# Fitting an antibody to a bacterial plasmid stabilization protein

How does an antibody grip a surface that mixes greasy, polar and charged groups? This site on a bacterial plasmid stabilization protein combines strands bearing leucine, histidine and arginine with loops containing proline, alanine and acidic residues. A binder must cover nonpolar surface without leaving buried polar groups unpaired.

Target sequence: MRIRYTREAIQDLQRLRAFIAQHDPQAAARAATDLVRRIEALAAHPRLGRPVEQAPAPDVLRDLITPHHVIRYLLHDDTLHILRLWHQRENLPGGI

Starting antibody variable domains: VH: QITLKESGPTLVKPTQTLTLTCTVSGFSLTSFYVHWIRQPPGKALEWLGVIYWEGYPFYNAAFMSRLTITKDNSKNQVVLTMNNMDPVDTATYYCARPAVGGHYFAYWGQGTLVTVSS VL: DIQMTQSPSSLSASVGDRVTITCKASQDIRKYLAWYQQKPGKAPKLLIYDASTRQTGVPDRFSGSGYGTDFTFTISSLQPEDIATYFCQQYRSISRTFGQGTKLEIK

The predicted pose of the binder on its target:
Amino acid sequence: MRIRYTREAIQDLQRLRAFIAQHDPQAAARAATDLVRRIEALAAHPRLGRPVEQAPAPDVLRDLITPHHVIRYLLHDDTLHILRLWHQRENLPGGI
Amino acid sequence: QITLKESGPTLVKPTQTLTLTCTVSGFSLTSFYVHWIRQPPGKALEWLGVIYWEGYPFYNAAFMSRLTITKDNSKNQVVLTMNNMDPVDTATYYCARPAVGGHYFAYWGQGTLVTVSS
Amino acid sequence: DIQMTQSPSSLSASVGDRVTITCKASQDIRKYLAWYQQKPGKAPKLLIYDASTRQTGVPDRFSGSGYGTDFTFTISSLQPEDIATYFCQQYRSISRTFGQGTKLEIK
């Protein structure tokens, strides 16, 4: 499947990287690379995440749970849209 | 009470841009997403699109090159813009909202007639 | 897009008759089908959702059945106020599609 990031998802990734970089810039780069790698792996297994309620259609809005982060994505027209990313210990940023 | 109301009715000349506003009450646009649907006279309903969270719309592929949907959550408004109107775009335009916990349209506006004619 | 093919396109029946309308999807939509009633000059009214569940306030003479690609809508005993156009709609995908409609008239 094709992967597309929303503006919000890019901002979320930058925010998460910046938070880690306050203490270890190289760890921040590795964490961001790991998240991108996990997202790219979803193209082969698009239904790996859990379905989320209040989706625009049944079963298309999903959360991939990683050890430290949640990736919210949408399946539409052979495209996997990365919508939001957040750390498991934070509240979901506004929207959706 | 949940209500949706489309602006208009509207007369538009060919090639002009259509702008319709759906004003809602009884629910928050952050909790429920409003769709646009049209019906040409005597024909089937056609889904046009929806805007989910600020700035992420989904459009019917047949219209996506000339269709824009935006919303203002604080004004309770969802706005449809369609460029380069043609007489075949003459239709009744509806805004509609899904049921709670569902994906089918339980709430409809009354509809607004858009006529495209010279 | 998922195409919805509805039949018949028009139907004439007497008060008290059993009326049946069918809808076929071009691909599997599971239960994600709704039926609407539309009277002239009015917005559509939801009657049936999830193929077979009646919306609140809808008389029990209206029913639906089906799963996957083949769906049926039934009025068990036609009433004069049931003169309308009826159409199905799939919501399996983000891009919704509607049947062409069945215009129902009373003889």

Residues are numbered sequentially along each chain, not by an antibody convention. All structures and effects of edits are inferred from a prediction model, not measured.

## Design 1

What happens with heavy-chain E54V and Y56N plus light-chain R92G?

Result: By the model, this design is far less likely to bind than the start, and it has no reliable pose. Originally, heavy-chain Tyr56 lies against target Thr6 and Leu83 and hydrogen-bonds to His81, while heavy-chain Glu54 grazes target Glu8. Light-chain Arg92 bonds to the backbone of target Pro58. Any of the edits could contribute.

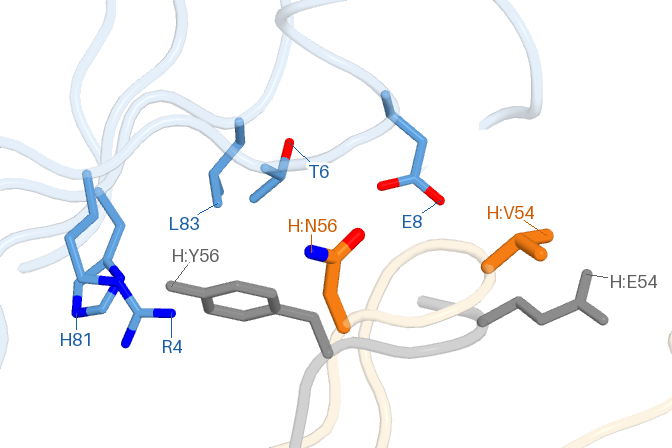
Heavy-chain Y56N and E54V near target Thr6, Glu8, His81 and Leu83, with old side chains gray, new ones orange and target residues blue. These views use one predicted model apiece and draw its polar contacts as dashes; the text counts only contacts that most of the models share.

## Design 2

What does heavy-chain Y56S do alone?

Result: Predicted binding becomes far less likely, and the antibody's placement is uncertain. Serine keeps a hydroxyl but lacks the ring that covers target Thr6 and Leu83, and probably cannot reach His81. Tyrosine's size appears to matter here.

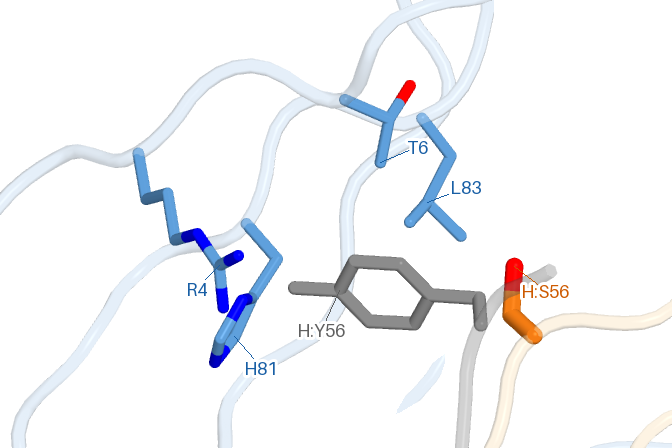
Heavy-chain Y56S, laid onto the earlier pose, near target Thr6, His81 and Leu83.

## Design 3

How do light-chain Y32T and I94V fare?

Result: The model finds binding far less likely and settles on no dependable pose. In the start, light-chain Tyr32 rests on target Pro58, and light-chain Ile94 fits against target Pro56, Val60, Leu74 and His76. Both edits trim nonpolar surface, a plausible cost that cannot be divided between them.

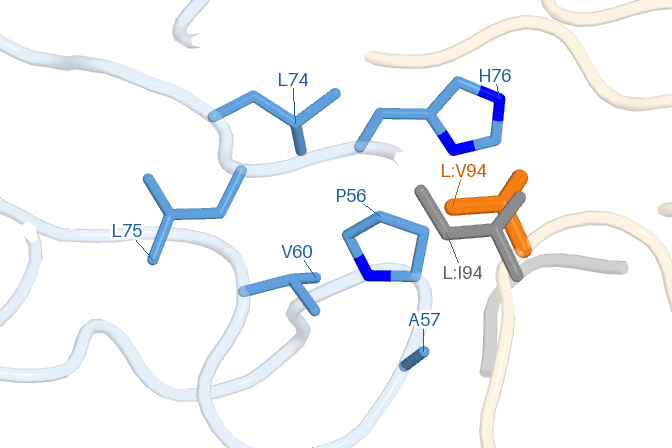
Light-chain I94V beside target Pro56, Val60, Leu74 and His76.

## Design 4

What follows from heavy-chain Y33A with light-chain R92K?

Result: This pair is far less likely to bind, by the model, with no trustworthy pose. Heavy-chain Tyr33 originally only brushes target Ile96. Light-chain Lys92 keeps the positive charge that sat near target Arg47, yet may not reproduce arginine's bond to the target's Pro58 backbone. Neither edit is isolated.

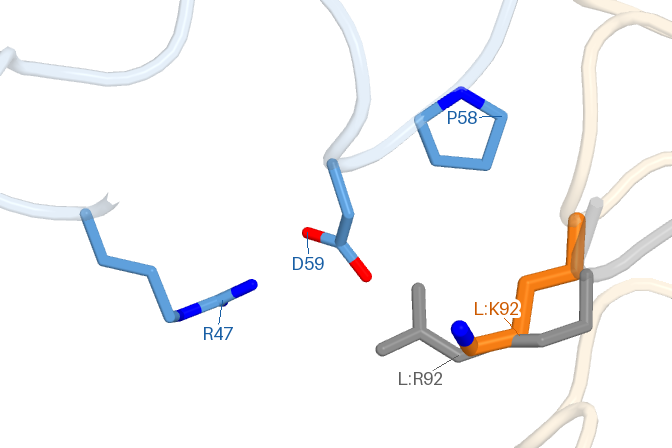
Light-chain R92K near target Arg47, Pro58 and Asp59.

## Design 5

What is the effect of light-chain R30Y?

Result: The design is about as likely to bind as the start, by the model. Light-chain Arg30 forms a salt bridge with target Asp59, whereas tyrosine finds no lasting partner. The bridge seems dispensable in this setting, and the start remains the best design so far.

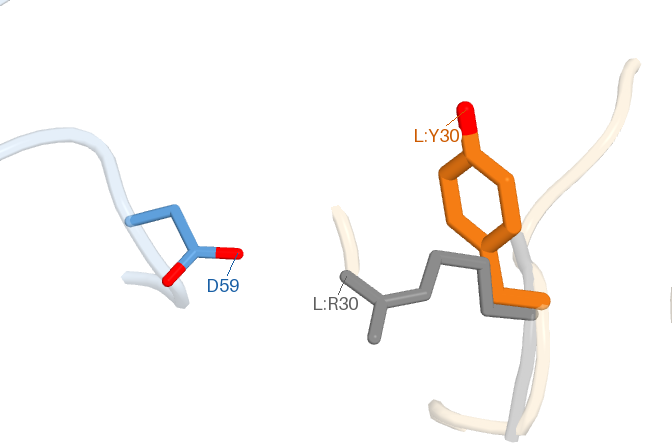
Light-chain R30Y with target Asp59.

## Design 6

How does the model respond to heavy-chain H103V?

Result: It rates binding less likely. Heavy-chain His103, in the third binding loop, touches target Ala55, Ala57 and Pro58 and hydrogen-bonds to the Ala55 backbone. Valine retains only the Ala57 and Pro58 contacts. Its side chain cannot hydrogen-bond, which probably explains the decline.

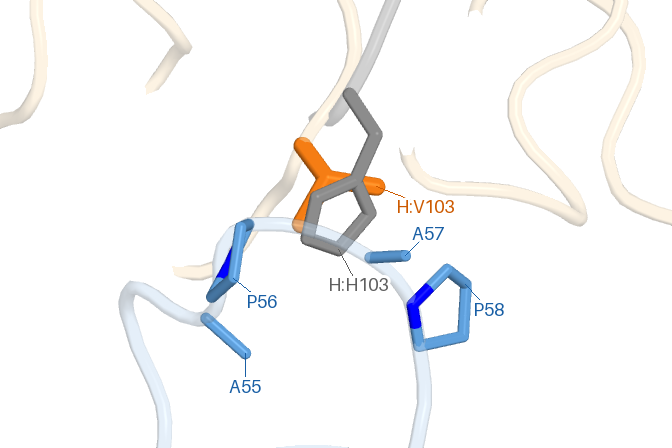
Heavy-chain H103V beside target Ala55, Pro56, Ala57 and Pro58.

## Design 7

What comes of heavy-chain Y52W, E54M and F58L, all in the second binding loop?

Result: The model judges binding more likely, making this the best design so far. Heavy-chain Tyr52 meets target Ala55 and Pro56, while tryptophan spans Pro56, Leu61, Leu74 and Leu83. Heavy-chain Leu58 keeps phenylalanine's contacts with target Leu74 and His76 and adds Pro56. Heavy-chain Met54 has no steady partner but removes a negative charge near target Glu8. Wider nonpolar coverage may help, though no single edit can be credited.

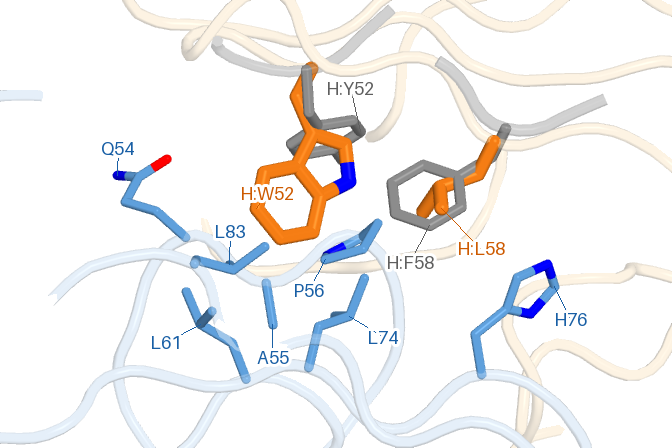
Heavy-chain Y52W and F58L among target Pro56, Leu61, Leu74, His76 and Leu83.

## Design 8

What does heavy-chain Y33E change?

Result: Binding is predicted to be less likely than for the best design so far. Heavy-chain Tyr33, in the first binding loop, covers target Ala55 and Pro56. Glutamate holds no steady contact, and heavy-chain Leu58 also loses target Pro56. A carboxylate probably suits this nonpolar stretch poorly.

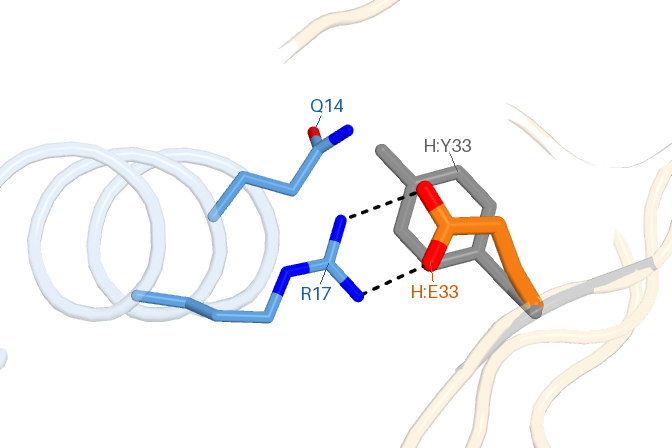
Heavy-chain Y33E, with the old binder laid onto the new pose, and target Gln14 and Arg17.

## Design 9

How do heavy-chain W52I and light-chain S95T fare?

Result: They make binding more likely, by the model, and both are carried forward. Heavy-chain Ile52 keeps target Pro56 but gives up tryptophan's leucine contacts. Light-chain Thr95, like serine, only skims target His76. Elsewhere, heavy-chain Thr30 gains a backbone-to-backbone hydrogen bond with target Ile96, heavy-chain Trp53 reaches target Arg72, and light-chain Asp1 no longer sits near the like charge of target Asp77. The benefit may come from this wider resettling.

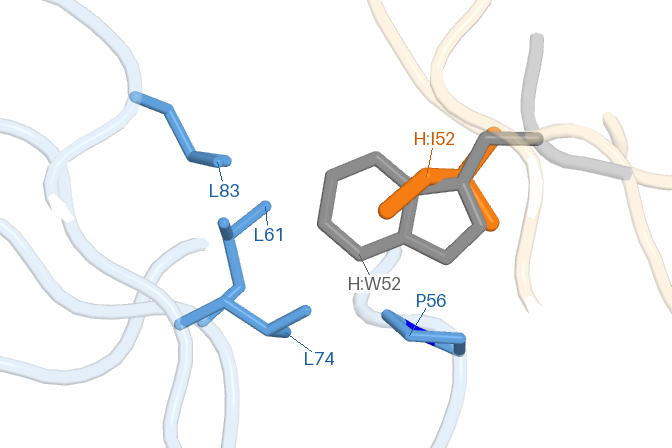
Heavy-chain W52I near target Pro56, Leu61, Leu74 and Leu83.

## Design 10

What happens with heavy-chain F32Y, Y33D and W53S?

Result: The modelled chance of binding falls sharply, and no reliable pose emerges. Beforehand, heavy-chain Trp53 contacts target Arg72, Leu83, Arg84, Leu92 and Ile96. Heavy-chain Tyr33 bonds to the target's Gln54 backbone and covers neighboring residues, while heavy-chain Phe32 merely grazes target Ile96. Losing the two well-engaged rings is a plausible cause.

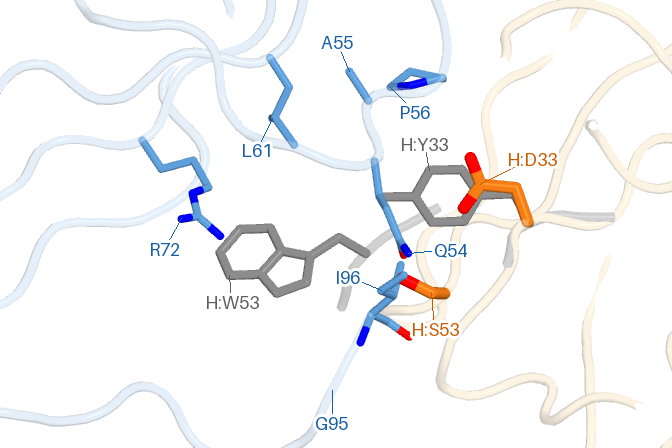
Heavy-chain W53S and Y33D, laid onto the earlier pose, near target Gln54, Pro56, Arg72 and Ile96.

## Design 11

What do heavy-chain L29F and L58Y do together?

Result: By the model, the design is far less likely to bind. Heavy-chain residue 29 only brushes target Ile96 either way. Heavy-chain Leu58 touches target Pro56 and Leu74, whereas tyrosine leaves Pro56 and lies against Leu74, His76 and His81. The longer, more polar side chain may fit poorly, but the contacts do not explain so large a drop.

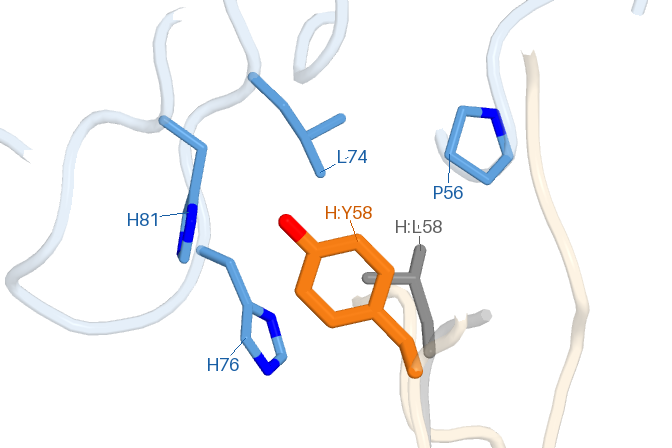
Heavy-chain L58Y among target Pro56, Leu74, His76 and His81.

## Design 12

What is the effect of heavy-chain Y33N?

Result: Binding becomes more likely in the model, and this is now the best design so far. Asparagine keeps the hydrogen bond to the target's Gln54 backbone while shedding tyrosine's packing. Heavy-chain Trp53 moves from target Arg72 and Leu83 to Val52, Gln54 and Leu61, and heavy-chain Thr30 loses its bond to target Ile96. A compact, neutral amide may satisfy the backbone while giving the neighboring tryptophan room.

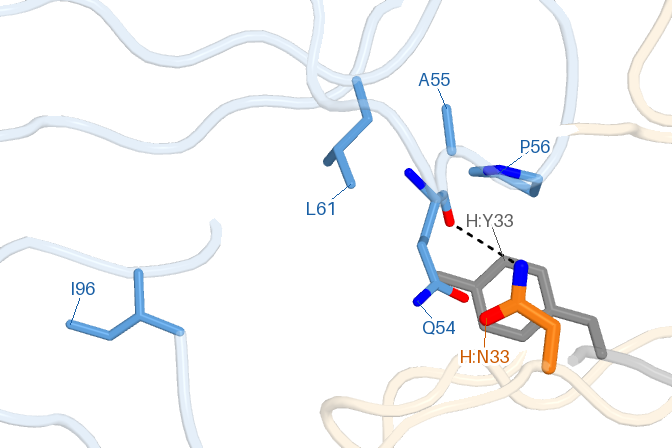
Heavy-chain Y33N near target Gln54, Ala55, Pro56, Leu61 and Ile96.

## Design 13

What does light-chain R30Y do in this background?

Result: The model now finds binding far less likely. Arginine only grazes target Asp59 here, and tyrosine makes no lasting contact, so the contacts leave the loss unexplained. The same edit is neutral in design 5, a reminder that its effect depends on the rest of the antibody.

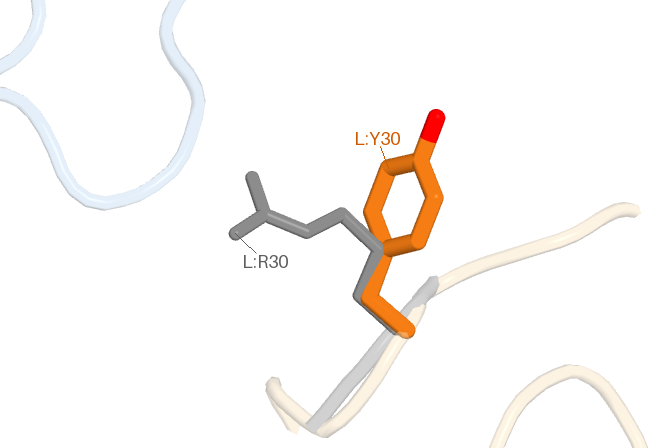
Light-chain R30Y, with the old binder laid onto the new pose and no target residue close enough to draw.

## Design 14

What follows from heavy-chain F32H and N33W plus light-chain R92V?

Result: This combination is far less likely to bind, by the model. Heavy-chain Trp33 covers target Gln54, Ala55 and Pro56 but lacks asparagine's backbone bond, and heavy-chain Trp53 loses target Val52, Gln54 and Leu61. Heavy-chain residue 32 and light-chain residue 92 have marginal contacts at most, before or after. Crowding between the tryptophans is possible, though not isolated.

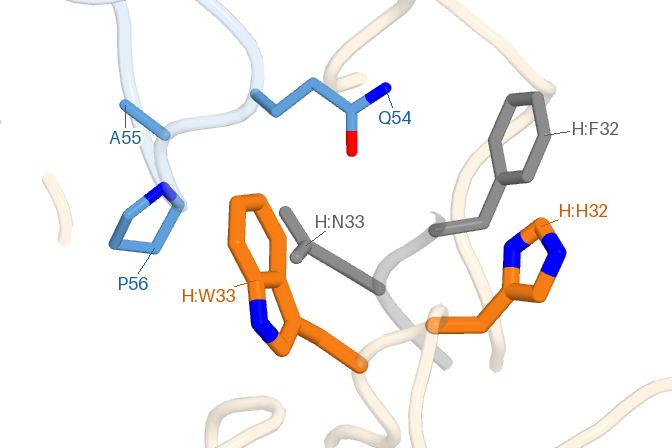
Heavy-chain N33W and F32H beside target Gln54, Ala55 and Pro56.

## Design 15

How do heavy-chain S31G and M54V fare?

Result: Predicted binding is less likely. The backbone hydrogen bond between heavy-chain residue 31 and target Gln54 survives. Heavy-chain Met54, however, lies along target Arg72, Leu83 and Arg84 in the best design so far, and valine meets Ile96 instead. Methionine's long, flexible chain probably suits that patch better.

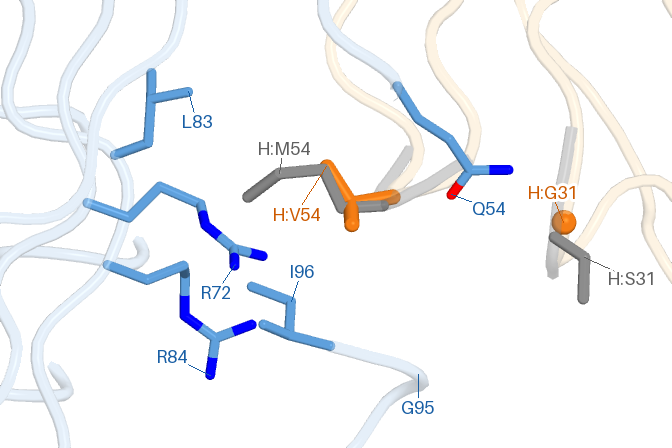
Heavy-chain M54V and S31G near target Gln54, Arg72, Leu83, Arg84 and Ile96.

## Design 16

What comes of light-chain S93F and I94S?

Result: The model considers this design less likely to bind. Light-chain residue 93 only skims target Ala57 in either form. Light-chain Ile94 presses against target Val60 and His76, which serine scarcely reaches, and heavy-chain Trp53 also loses target Val52 and Leu61. New hydrogen bonds elsewhere apparently cannot replace the lost packing.

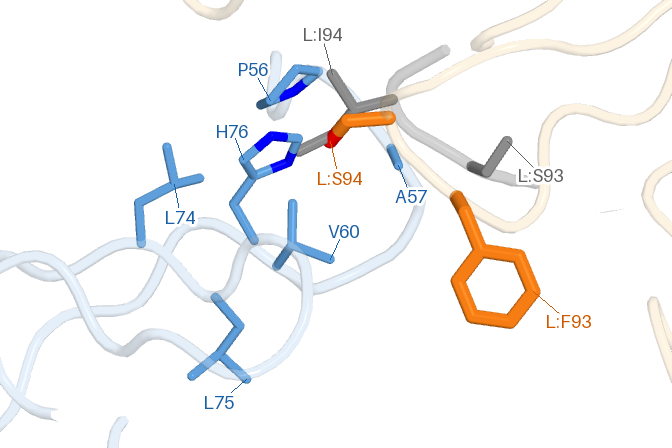
Light-chain I94S and S93F near target Ala57, Val60 and His76.

## Design 17

What happens with heavy-chain T30N and light-chain Y32M?

Result: Binding is far less likely, by the model, and the pose shifts. Light-chain Tyr32 rests on target Pro58 and heavy-chain Thr30 brushes target Gly94, but neither replacement holds a steady contact. Aromatic rings pair well with proline, so losing that pairing may matter, as in design 3, though neither design isolates it.

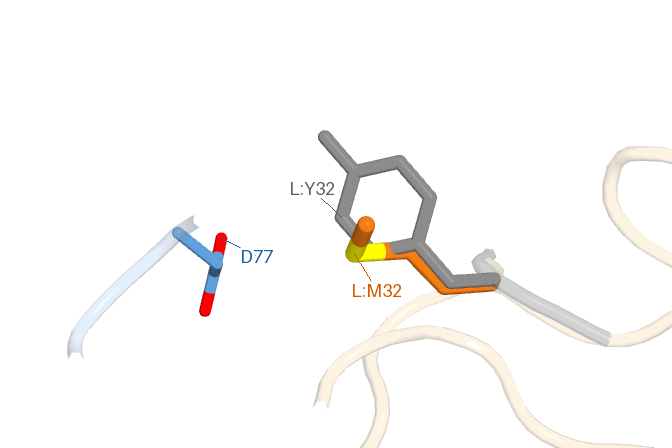
Light-chain Y32M, with the old binder laid onto the new pose, and target Asp77.

## Design 18

What do heavy-chain S31D, W53G and M54E do together?

Result: They leave the antibody far less likely to bind in the model, and its pose changes. Heavy-chain Asp31 loses the bond to target Gln54, and heavy-chain Gly53 has no side chain to cover target Val52, Gln54 and Leu61. Heavy-chain Glu54 leaves methionine's patch for target Arg7 and Glu8, making a backbone hydrogen bond but approaching a like charge. Lost packing and added negative charge may both contribute.

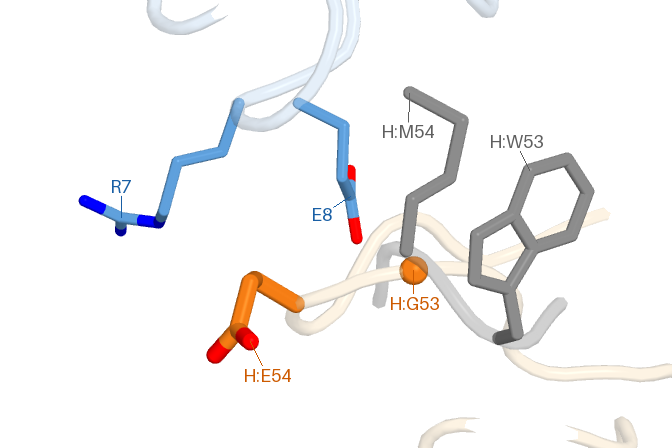
Heavy-chain W53G and M54E, with the old binder laid onto the new pose, near target Arg7 and Glu8.

## What the target wants

Design 12 is the best overall and, by the model, far more likely to bind than the start, with a confidently predicted interface. It carries heavy-chain Y33N, Y52I, E54M and F58L and light-chain S95T.

Final sequences: VH: QITLKESGPTLVKPTQTLTLTCTVSGFSLTSFNVHWIRQPPGKALEWLGVIIWMGYPLYNAAFMSRLTITKDNSKNQVVLTMNNMDPVDTATYYCARPAVGGHYFAYWGQGTLVTVSS VL: DIQMTQSPSSLSASVGDRVTITCKASQDIRKYLAWYQQKPGKAPKLLIYDASTRQTGVPDRFSGSGYGTDFTFTISSLQPEDIATYFCQQYRSITRTFGQGTKLEIK

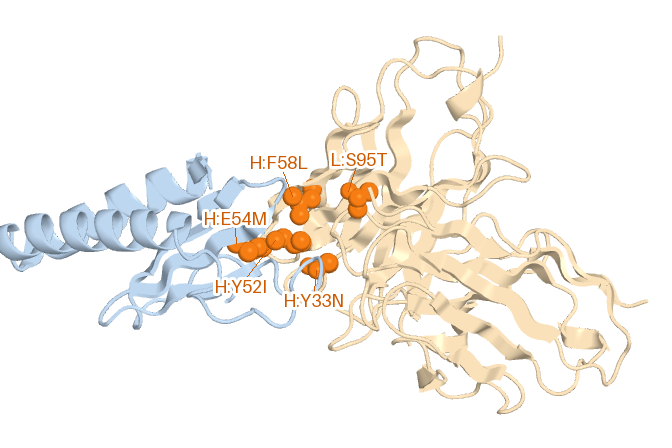
The whole final complex, with the target pale blue, the binder pale orange and side chains that differ from the start as orange spheres.

The predictions favor hydrogen bonds to the backbone of the target's loop: heavy-chain Asn33 to target Gln54, heavy-chain His103 to target Ala55, and light-chain Arg96 to target Pro56. Nonpolar surfaces surround these bonds, with heavy-chain Ile52 on target Pro56, the ring of light-chain Tyr32 on target Pro58, and the broad heavy-chain Trp53 across target Val52, Gln54 and Leu61.

Toward the strands, they favor aromatic heavy-chain Tyr56 and flexible Met54 around target Leu83. Branched aliphatic side chains complete the surface, with heavy-chain Leu58 on target Pro56 and Leu74 and light-chain Ile94 on target Val60 and His76.

Single edits argue against serine at heavy-chain 56, valine at heavy-chain 103, glutamate at heavy-chain 33 and, in the final background, tyrosine at light-chain 30. Combined edits warn less firmly against shrinking heavy-chain Trp53 or Met54, or light-chain Tyr32 or Ile94. Bulk alone is no guide, since the predictions favor a design with smaller side chains than the start at heavy-chain 33, 52 and 58.